The target was an OmpA-like domain-containing protein from Acetobacter.

Target sequence: MAFHFVPQSDQLSSGQEGELDKIVRKRPNGPLVIRGFGDAASLSAQDQSDAVRLGLLRAKRLASELSKRGVPAPTITVRSDAFGTGAKVIVP

Starting nanobody, numbered sequentially along the chain: QVQLQESGGGLVQAGGSLRLSCAASGRTSSLQAMGWFRQAPGKEREFVAAVKWEDGSTYYADSVKGRFTISRDNAKNTVFLQMNSLKPEDTAVYYCAGVSYRYGADTVVPTIYWGKGTQVTVSS

A model of the two together, with the target as the first chain:
Amino acid sequence: MAFHFVPQSDQLSSGQEGELDKIVRKRPNGPLVIRGFGDAASLSAQDQSDAVRLGLLRAKRLASELSKRGVPAPTITVRSDAFGTGAKVIVP
Amino acid sequence: QVQLQESGGGLVQAGGSLRLSCAASGRTSSLQAMGWFRQAPGKEREFVAAVKWEDGSTYYADSVKGRFTISRDNAKNTVFLQMNSLKPEDTAVYYCAGVSYRYGADTVVPTIYWGKGTQVTVSS
């Protein structure tokens, strides 16, 4: 399930509570993987460094929102990728 | 850790085409993306193109959009740069680059690997 953020930010765009609630309702008792993406446009060292940090922050934001809704933190794995936008929650 | 080797450079007339190749070896399973930079005499190295390894998404500098195409061959850990409609301003040493990520407890740090470069010369 994909999530959207304010550009260049780890702030979730509004109106996505229903998607979070759906994950909690349908969650198996297994692990979740969250991949955050950092809006990179190039392979330059600066762009990669900034973007992989943003991607990790986006993934951590979603992990926090799921934890508030009762998903146990040890079941959540976060990953980052500099390229791409938003984030995804994946049930392996 | 990761070694990158370019090939396919050479001399070509303006309007012509060249295809560069870059083969990755070593710990290639950690690569997240590969791509190309170039450096003209007296200028700083600049980004040209990249391909994301997982889904094949491509990224281009504005100066090459529509003329250059990056692609990959997953079976051989190889990326290609097809350069069409070449201009004298494209004259440079072209460097292959790759990126992998290292995770700490609350951090992620990219590592950028560089090839040795291959010369491209576009004559007018």

All structures and outcomes described here are computed predictions, plausible but untested by experiment.

The first round made the substitution Pro110Tyr in the binder's CDR3. The variant's predicted engagement with the target remained about steady. The proline had lain against Gln48, Ser49 and Val52 on a target helix, whereas the tyrosine met only Gln48, and small gains and losses of packing occurred elsewhere in the loop. The broader contact of proline was apparently dispensable. The starting sequence remained the best design so far.

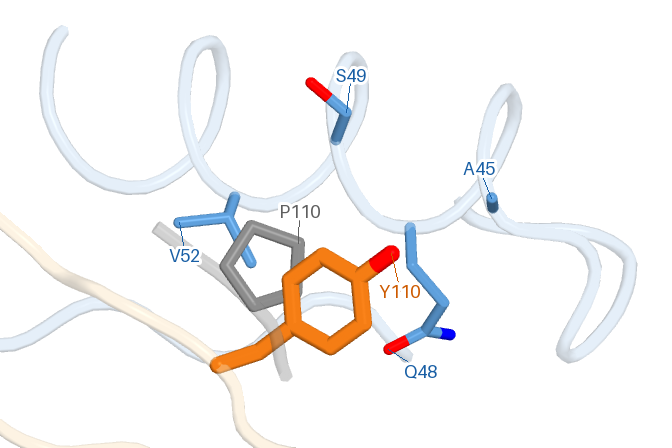
Pro110Tyr near target Ala45, Gln48, Ser49 and Val52, with the old side chain in gray, the new one in orange and target residues in blue. Only one of the repeated predictions is pictured each time, with dashes for its possible hydrogen bonds; some don't hold up in repeat predictions, and the text doesn't count them.

The second round tried Val99Ile, also in CDR3. This binder was predicted to stick less well than the best design so far. Valine had rested against the target's Leu43 and Gln48, but with isoleucine no reliable binding arrangement emerged. Isoleucine adds just one carbon, which suggests that there was little spare room here. Valine was retained.

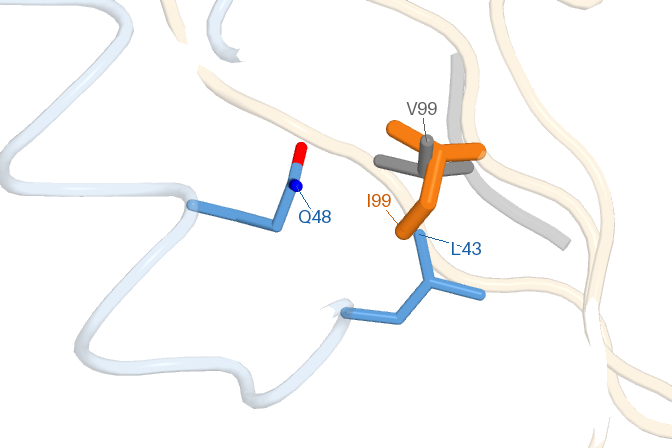
Val99Ile with target Leu43 and Gln48.

In the third round, CDR3 received Tyr103Gln. The modelled complex seemed more tightly bound. Tyrosine had packed against Arg79 in a target strand and formed a hydrogen bond to the backbone of Ser80. Glutamine preserved both interactions and also packed against Ser80. Elsewhere, the binder's Tyr59 reached Ala41 and its Val108 reached Ser80, while Tyr101 traded a backbone hydrogen bond with Ala82 for packing. A slender, flexible side chain may have settled along the strand more easily than a ring. The substitution was carried forward.

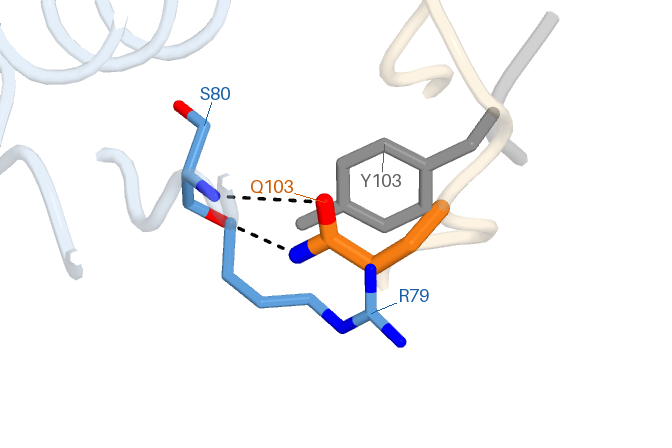
Tyr103Gln with target Arg79 and Ser80.

The fourth round introduced Val108Ile in CDR3. Engagement with the target was predicted to fade sharply. Valine had fitted among the target's helical Val52 and Leu56 and the strand residue Ser80, and the isoleucine variant could not be placed with any certainty. Both side chains are hydrophobic and branched, so size was the likely difficulty. Valine stayed.

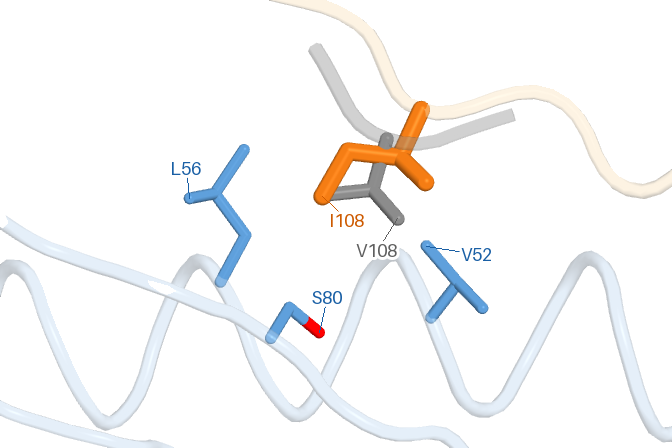
Val108Ile with target Val52, Leu56 and Ser80.

The fifth round tested Ile112Tyr, toward the end of CDR3. The binder bearing it was expected to stick better than the best design so far. Isoleucine had by then been touching only the target's Ala45. Tyrosine kept that contact and added hydrogen bonding to the backbone of Leu43, Ser44 and Ala45, where a loop runs into a helix. Such turns often leave backbone groups exposed, and a hydroxyl on a long, rigid side chain can reach them as a hydrocarbon cannot. This probably accounted for the gain, and Tyr112 was adopted.

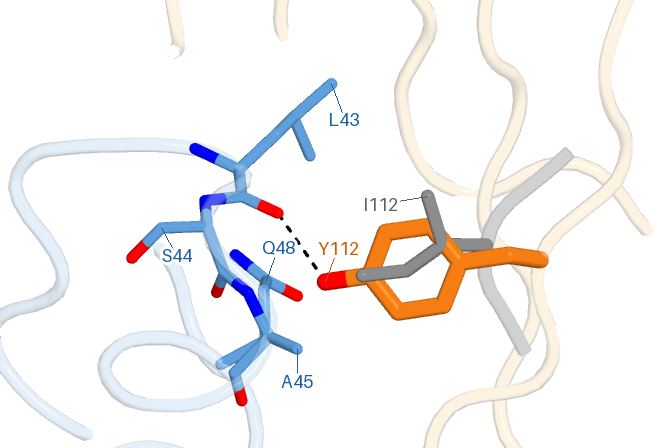
Ile112Tyr with target Leu43, Ser44, Ala45 and Gln48.

The sixth round combined Ala50Val and Lys52Asn in CDR2. With them, the predicted complex seemed more loosely bound. Valine added the target's Phe83 to the contact that alanine had made with Leu43. Asparagine still packed on Phe83 and removed a positive charge from the vicinity of the target's Arg35, but it lacked the lysine's hydrogen bond to the Phe83 backbone. The binder's Tyr112 also lost its hold on Ala45. The missing hydrogen bonds may have outweighed the new contacts, which included one from binder Gln32 to target Asp81. The effects of the two substitutions could not be separated, and neither was kept.

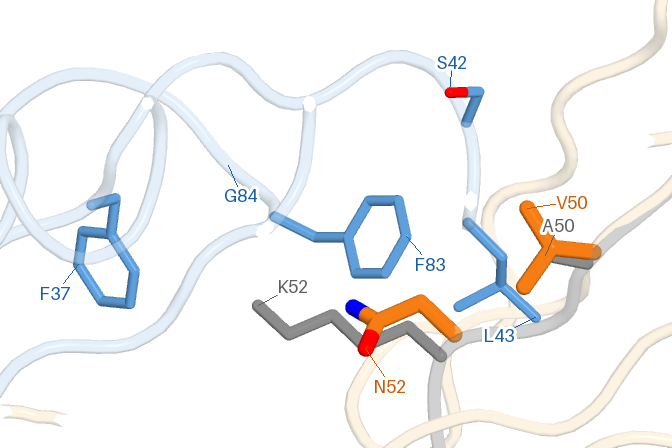
Ala50Val and Lys52Asn with target Phe37, Ser42, Leu43, Phe83 and Gly84.

The seventh round returned to CDR3 with Gln103Thr. The variant's computed engagement with the target weakened. Glutamine's packing on Arg79 and Ser80 and its hydrogen bond to the Ser80 backbone all disappeared, leaving threonine with no stable contact. Although polar, threonine was probably too short to span the gap, and it was not adopted.

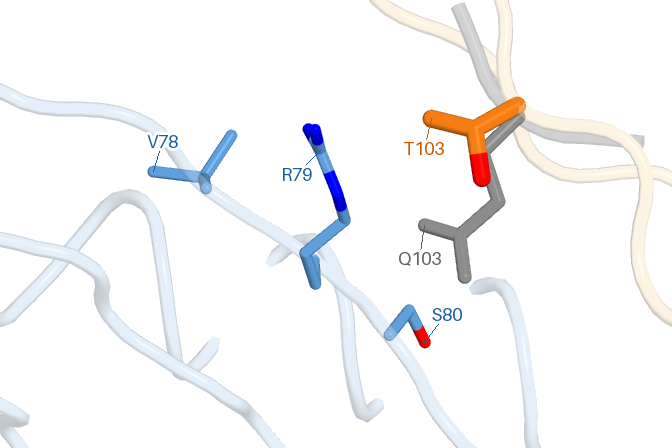
Gln103Thr with target Val78, Arg79 and Ser80.

The eighth round placed another residue at the same site, Gln103Ser. This binder was predicted to adhere less well than the best design so far. Serine touched the target's Arg79 but made no hydrogen bond to Ser80, and the binder's Val108 slipped away from Leu56. Taken together, the variants suggested that position 103 needed reach, which tyrosine and glutamine both had, and fared best without the bulk of a ring. Glutamine remained.

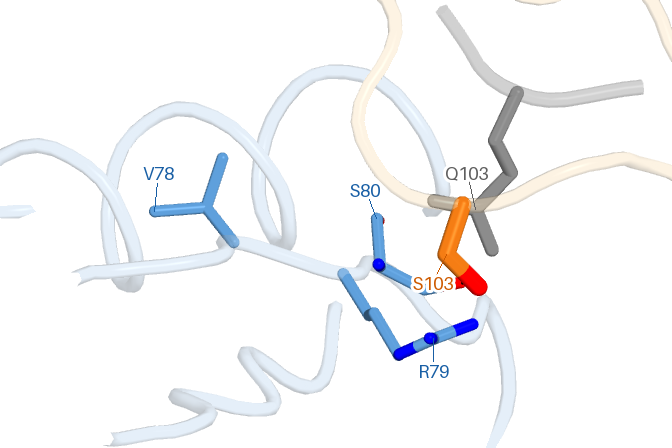
Gln103Ser with target Val78, Arg79 and Ser80.

The ninth round paired Tyr59Phe in CDR2 with Tyr112Asp in CDR3. The modelled complex seemed far more loosely bound. Tyr59 had packed on the target's Ala41 and Phe83, and Tyr112 had bonded to the backbone from Leu43 to Ala45. The variant had no dependable docked structure. Aspartate is much shorter than tyrosine and cannot ordinarily donate a side-chain hydrogen bond, making it a plausible cause, but the loss of the Tyr59 hydroxyl could also have mattered. Both tyrosines were retained.

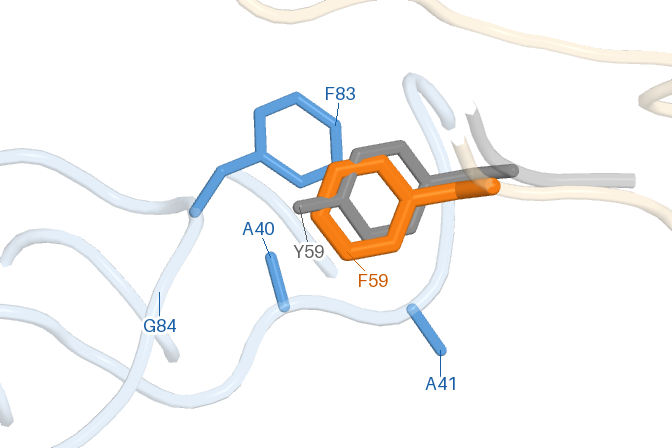
Tyr59Phe with target Ala40, Ala41, Phe83 and Gly84.

In the tenth round, Tyr59Phe was joined by Tyr101Arg in CDR3. Predicted engagement with the target fell steeply. Tyr101 had formed a hydrogen bond with the target's Gln48 while packing on Val52 and Asp81, thereby linking helix and strand. Again the binder's position became uncertain. Arginine might have paired with Asp81, but its flexible, charged chain may have been a poor replacement for a ring beside Val52. Since Tyr59Phe was present in both this round and the previous one, its share of the loss was unresolved. The pair was discarded.

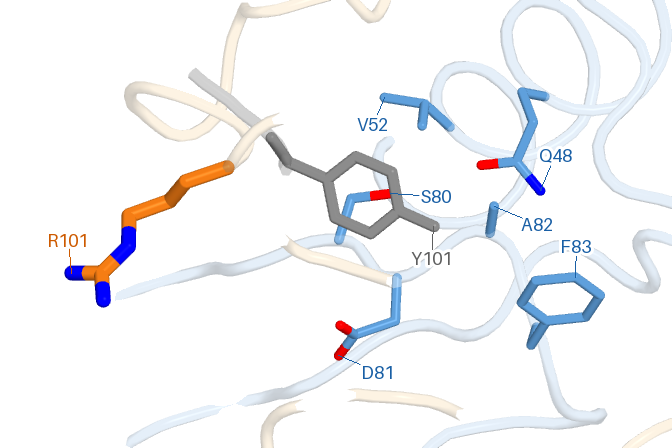
Tyr101Arg with target Gln48, Val52, Ser80, Asp81, Ala82 and Phe83.

The eleventh round made Ala33Leu in CDR1. The resulting binder was expected to stick far less well than the best design so far. Alanine's methyl group had lain against the target's Phe83, and with leucine no trustworthy complex was obtained. Leucine often suits an aromatic neighbor, but where a methyl already makes contact, three more carbons are likely to crowd the surfaces apart. Alanine stayed.

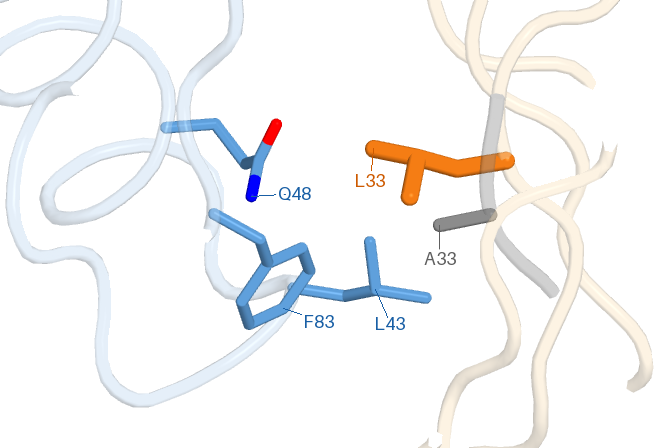
Ala33Leu with target Leu43, Gln48 and Phe83.

The twelfth round brought together Tyr101Phe and Asp106Ala, both in CDR3. The computed complex seemed much more loosely bound. Lacking the hydroxyl, Phe101 lost the hydrogen bond to the target's Gln48 and merely grazed Asp81 and Ala82. Ala106 gave up aspartate's salt bridge with Lys60 and only brushed Leu56, from which the binder's Val108 also withdrew. These polar interactions probably helped hold the loop against the helix, although their separate contributions were unknown. Neither substitution was kept.

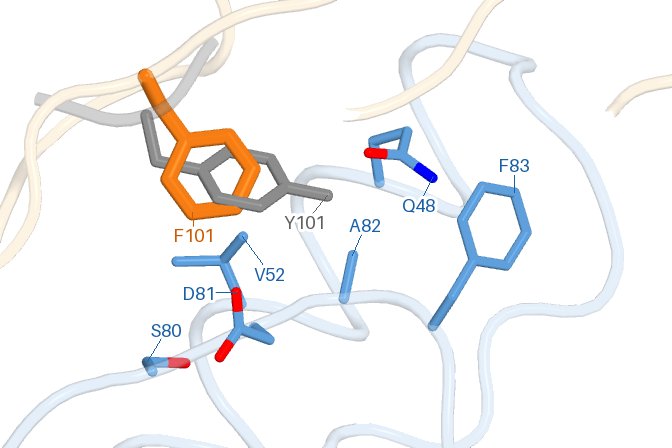
Tyr101Phe with target Gln48, Val52, Ser80, Asp81, Ala82 and Phe83.

The thirteenth round combined Trp53Leu in CDR2 with Thr107Trp in CDR3. The variant's predicted engagement with the target intensified. Position 53 had no lasting target contact before or after, and tryptophan at 107 only skimmed the target's Leu56, as threonine had. The binder's Tyr101 regained packing on Ala82, while its Pro110 lost Ser49. These contacts did not explain the improvement, and neither substitution could be credited alone. Both were carried forward.

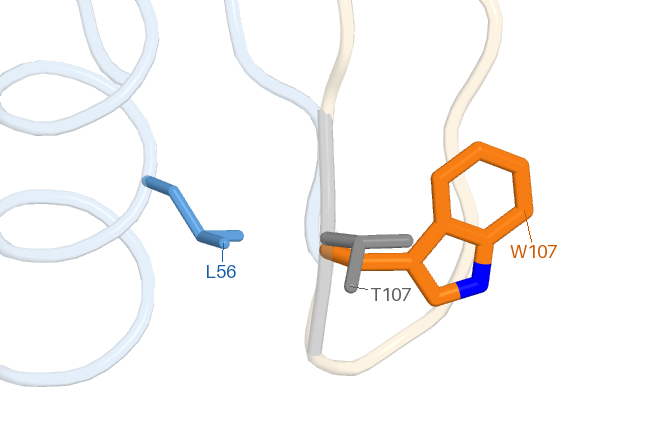
Thr107Trp with target Leu56.

The fourteenth round tried Arg102Leu and Val109Ile in CDR3. This binder was predicted to stick about as well as the best design so far. Neither position made a steady contact with the target in either form, which probably explained why even the removal of a charge mattered little. The design was left unchanged.

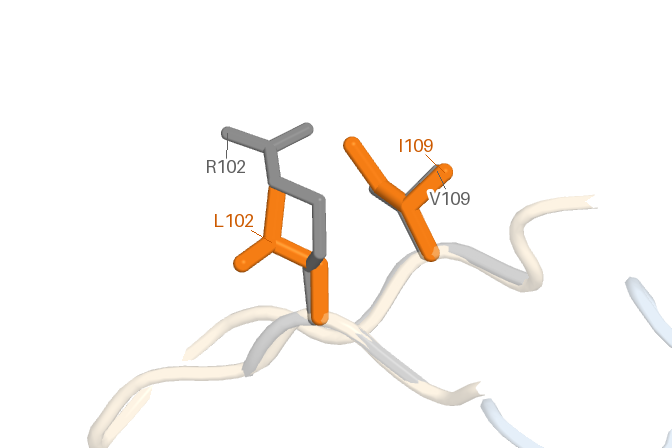
Arg102Leu and Val109Ile, with no target residue close enough to be drawn.

In the fifteenth round, CDR2 received Glu54Pro. The modelled complex seemed far more loosely bound. Glutamate had formed a salt bridge with Arg35 in a target strand, despite lying near the similarly charged Asp81. Proline made no stable contact. The binder's Lys52 was no longer close to Arg35, but any relief from that repulsion was evidently insufficient. Loss of the salt bridge was the likely cause, perhaps compounded by proline's restriction of the loop backbone. Glutamate was retained.

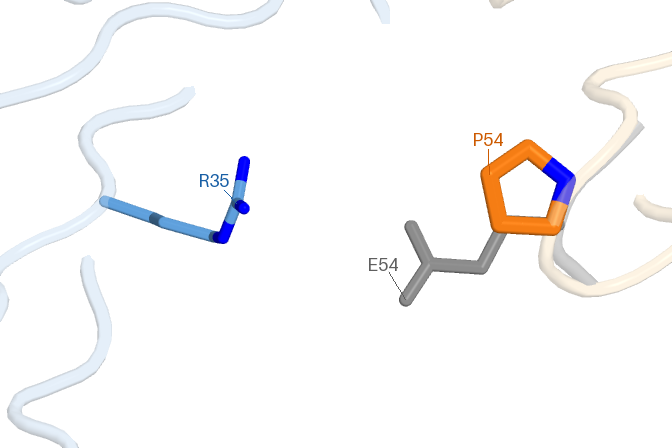
Glu54Pro with target Arg35.

The sixteenth round examined Pro110Thr in CDR3. Engagement with the target was predicted to stay much the same. Proline had packed on the target's Gln48 and Val52, and threonine kept only Gln48, while a salt bridge appeared between binder Lys52 and target Asp81. As with tyrosine earlier, the reduced packing carried no clear cost, suggesting a tolerant position. With no clear gain either, proline stayed.

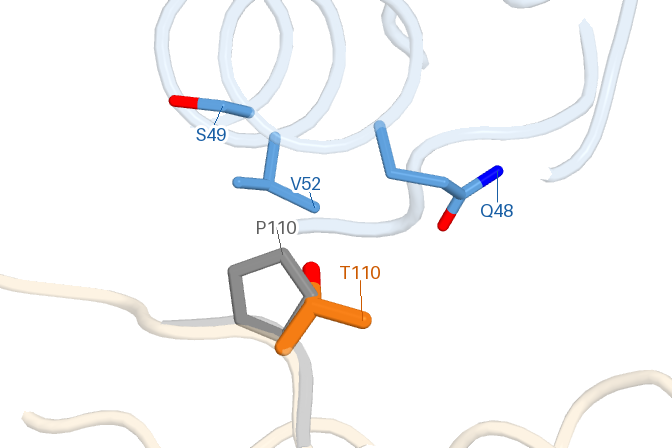
Pro110Thr with target Gln48, Ser49 and Val52.

The seventeenth round made Met34Ile and Gly35Phe at the end of CDR1. The binder bearing them was expected to stick far less well than the best design so far. Both original residues had only lightly touched the target's Leu43, and the variant yielded no convincing binding position. A ring in place of glycine may have taken the space that Leu43 needed. Position 34 usually points into the nanobody core, so isoleucine could also have disturbed the loop's support. Both substitutions were dropped.

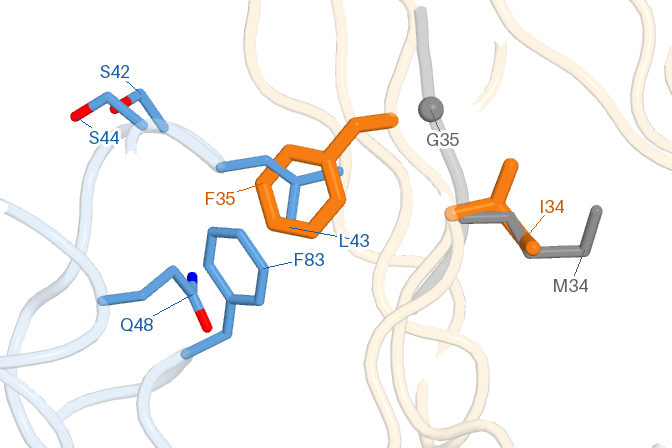
Gly35Phe and Met34Ile, laid onto the earlier design's pose, with target Ser42, Leu43, Ser44, Gln48 and Phe83.

The eighteenth round tested Val109Ile alone in CDR3. The predicted complex seemed about as tightly bound as before. Neither valine nor isoleucine held a contact with the target, so the extra carbon presumably had room, unlike at the neighboring position 108. The result also implied that Arg102Leu had been roughly neutral in the fourteenth round. The substitution was not adopted.

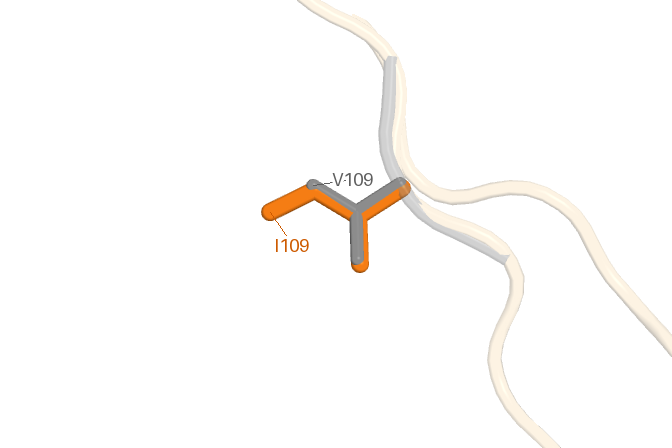
Val109Ile, with no target residue near enough to be shown.

The best design overall came from the thirteenth round and carried Trp53Leu, Tyr103Gln, Thr107Trp and Ile112Tyr. It was predicted to bind far better than the starting nanobody, with a confidently modelled interface.

Final sequence: QVQLQESGGGLVQAGGSLRLSCAASGRTSSLQAMGWFRQAPGKEREFVAAVKLEDGSTYYADSVKGRFTISRDNAKNTVFLQMNSLKPEDTAVYYCAGVSYRQGADWVVPTYYWGKGTQVTVSS

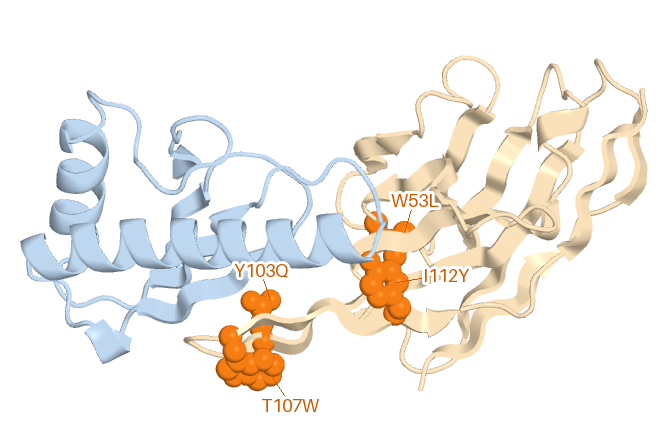
The whole final complex, with the target in pale blue, the binder in pale orange and the side chains that differ from the start as orange spheres.

The predictions favored a binder that fitted closely around the target's hydrophobic residues. Target Leu43 was met by the binder's Phe37, Phe47, Ala50, Val99 and Tyr112, and target Phe83 by its Ala33, Lys52 and Tyr59, while binder Val108 lay against Val52 and Leu56. Compact side chains were preferred at binder positions 33, 99 and 108, where even one added carbon could be costly, and probably at Gly35.

Around this packing, the predictions favored polar groups with enough reach to meet their partners: glutamine at 103 for the target's Ser80 backbone, tyrosine at 112 for the backbone from Leu43 to Ala45, and glutamate at 54 for Arg35. Paired substitutions gave less direct support for keeping the binder's Tyr59, its Tyr101 bonded to Gln48, its Asp106 opposite Lys60 and its Lys52 bonded to the Phe83 backbone. Leu53 and Trp107 were favored together for reasons that remained unclear, and positions 102, 109 and 110 tolerated the changes tried. The changes to avoid, on these predictions, were adding bulk at the snug hydrophobic sites and shortening or removing the side chains that supplied hydrogen bonds and salt bridges.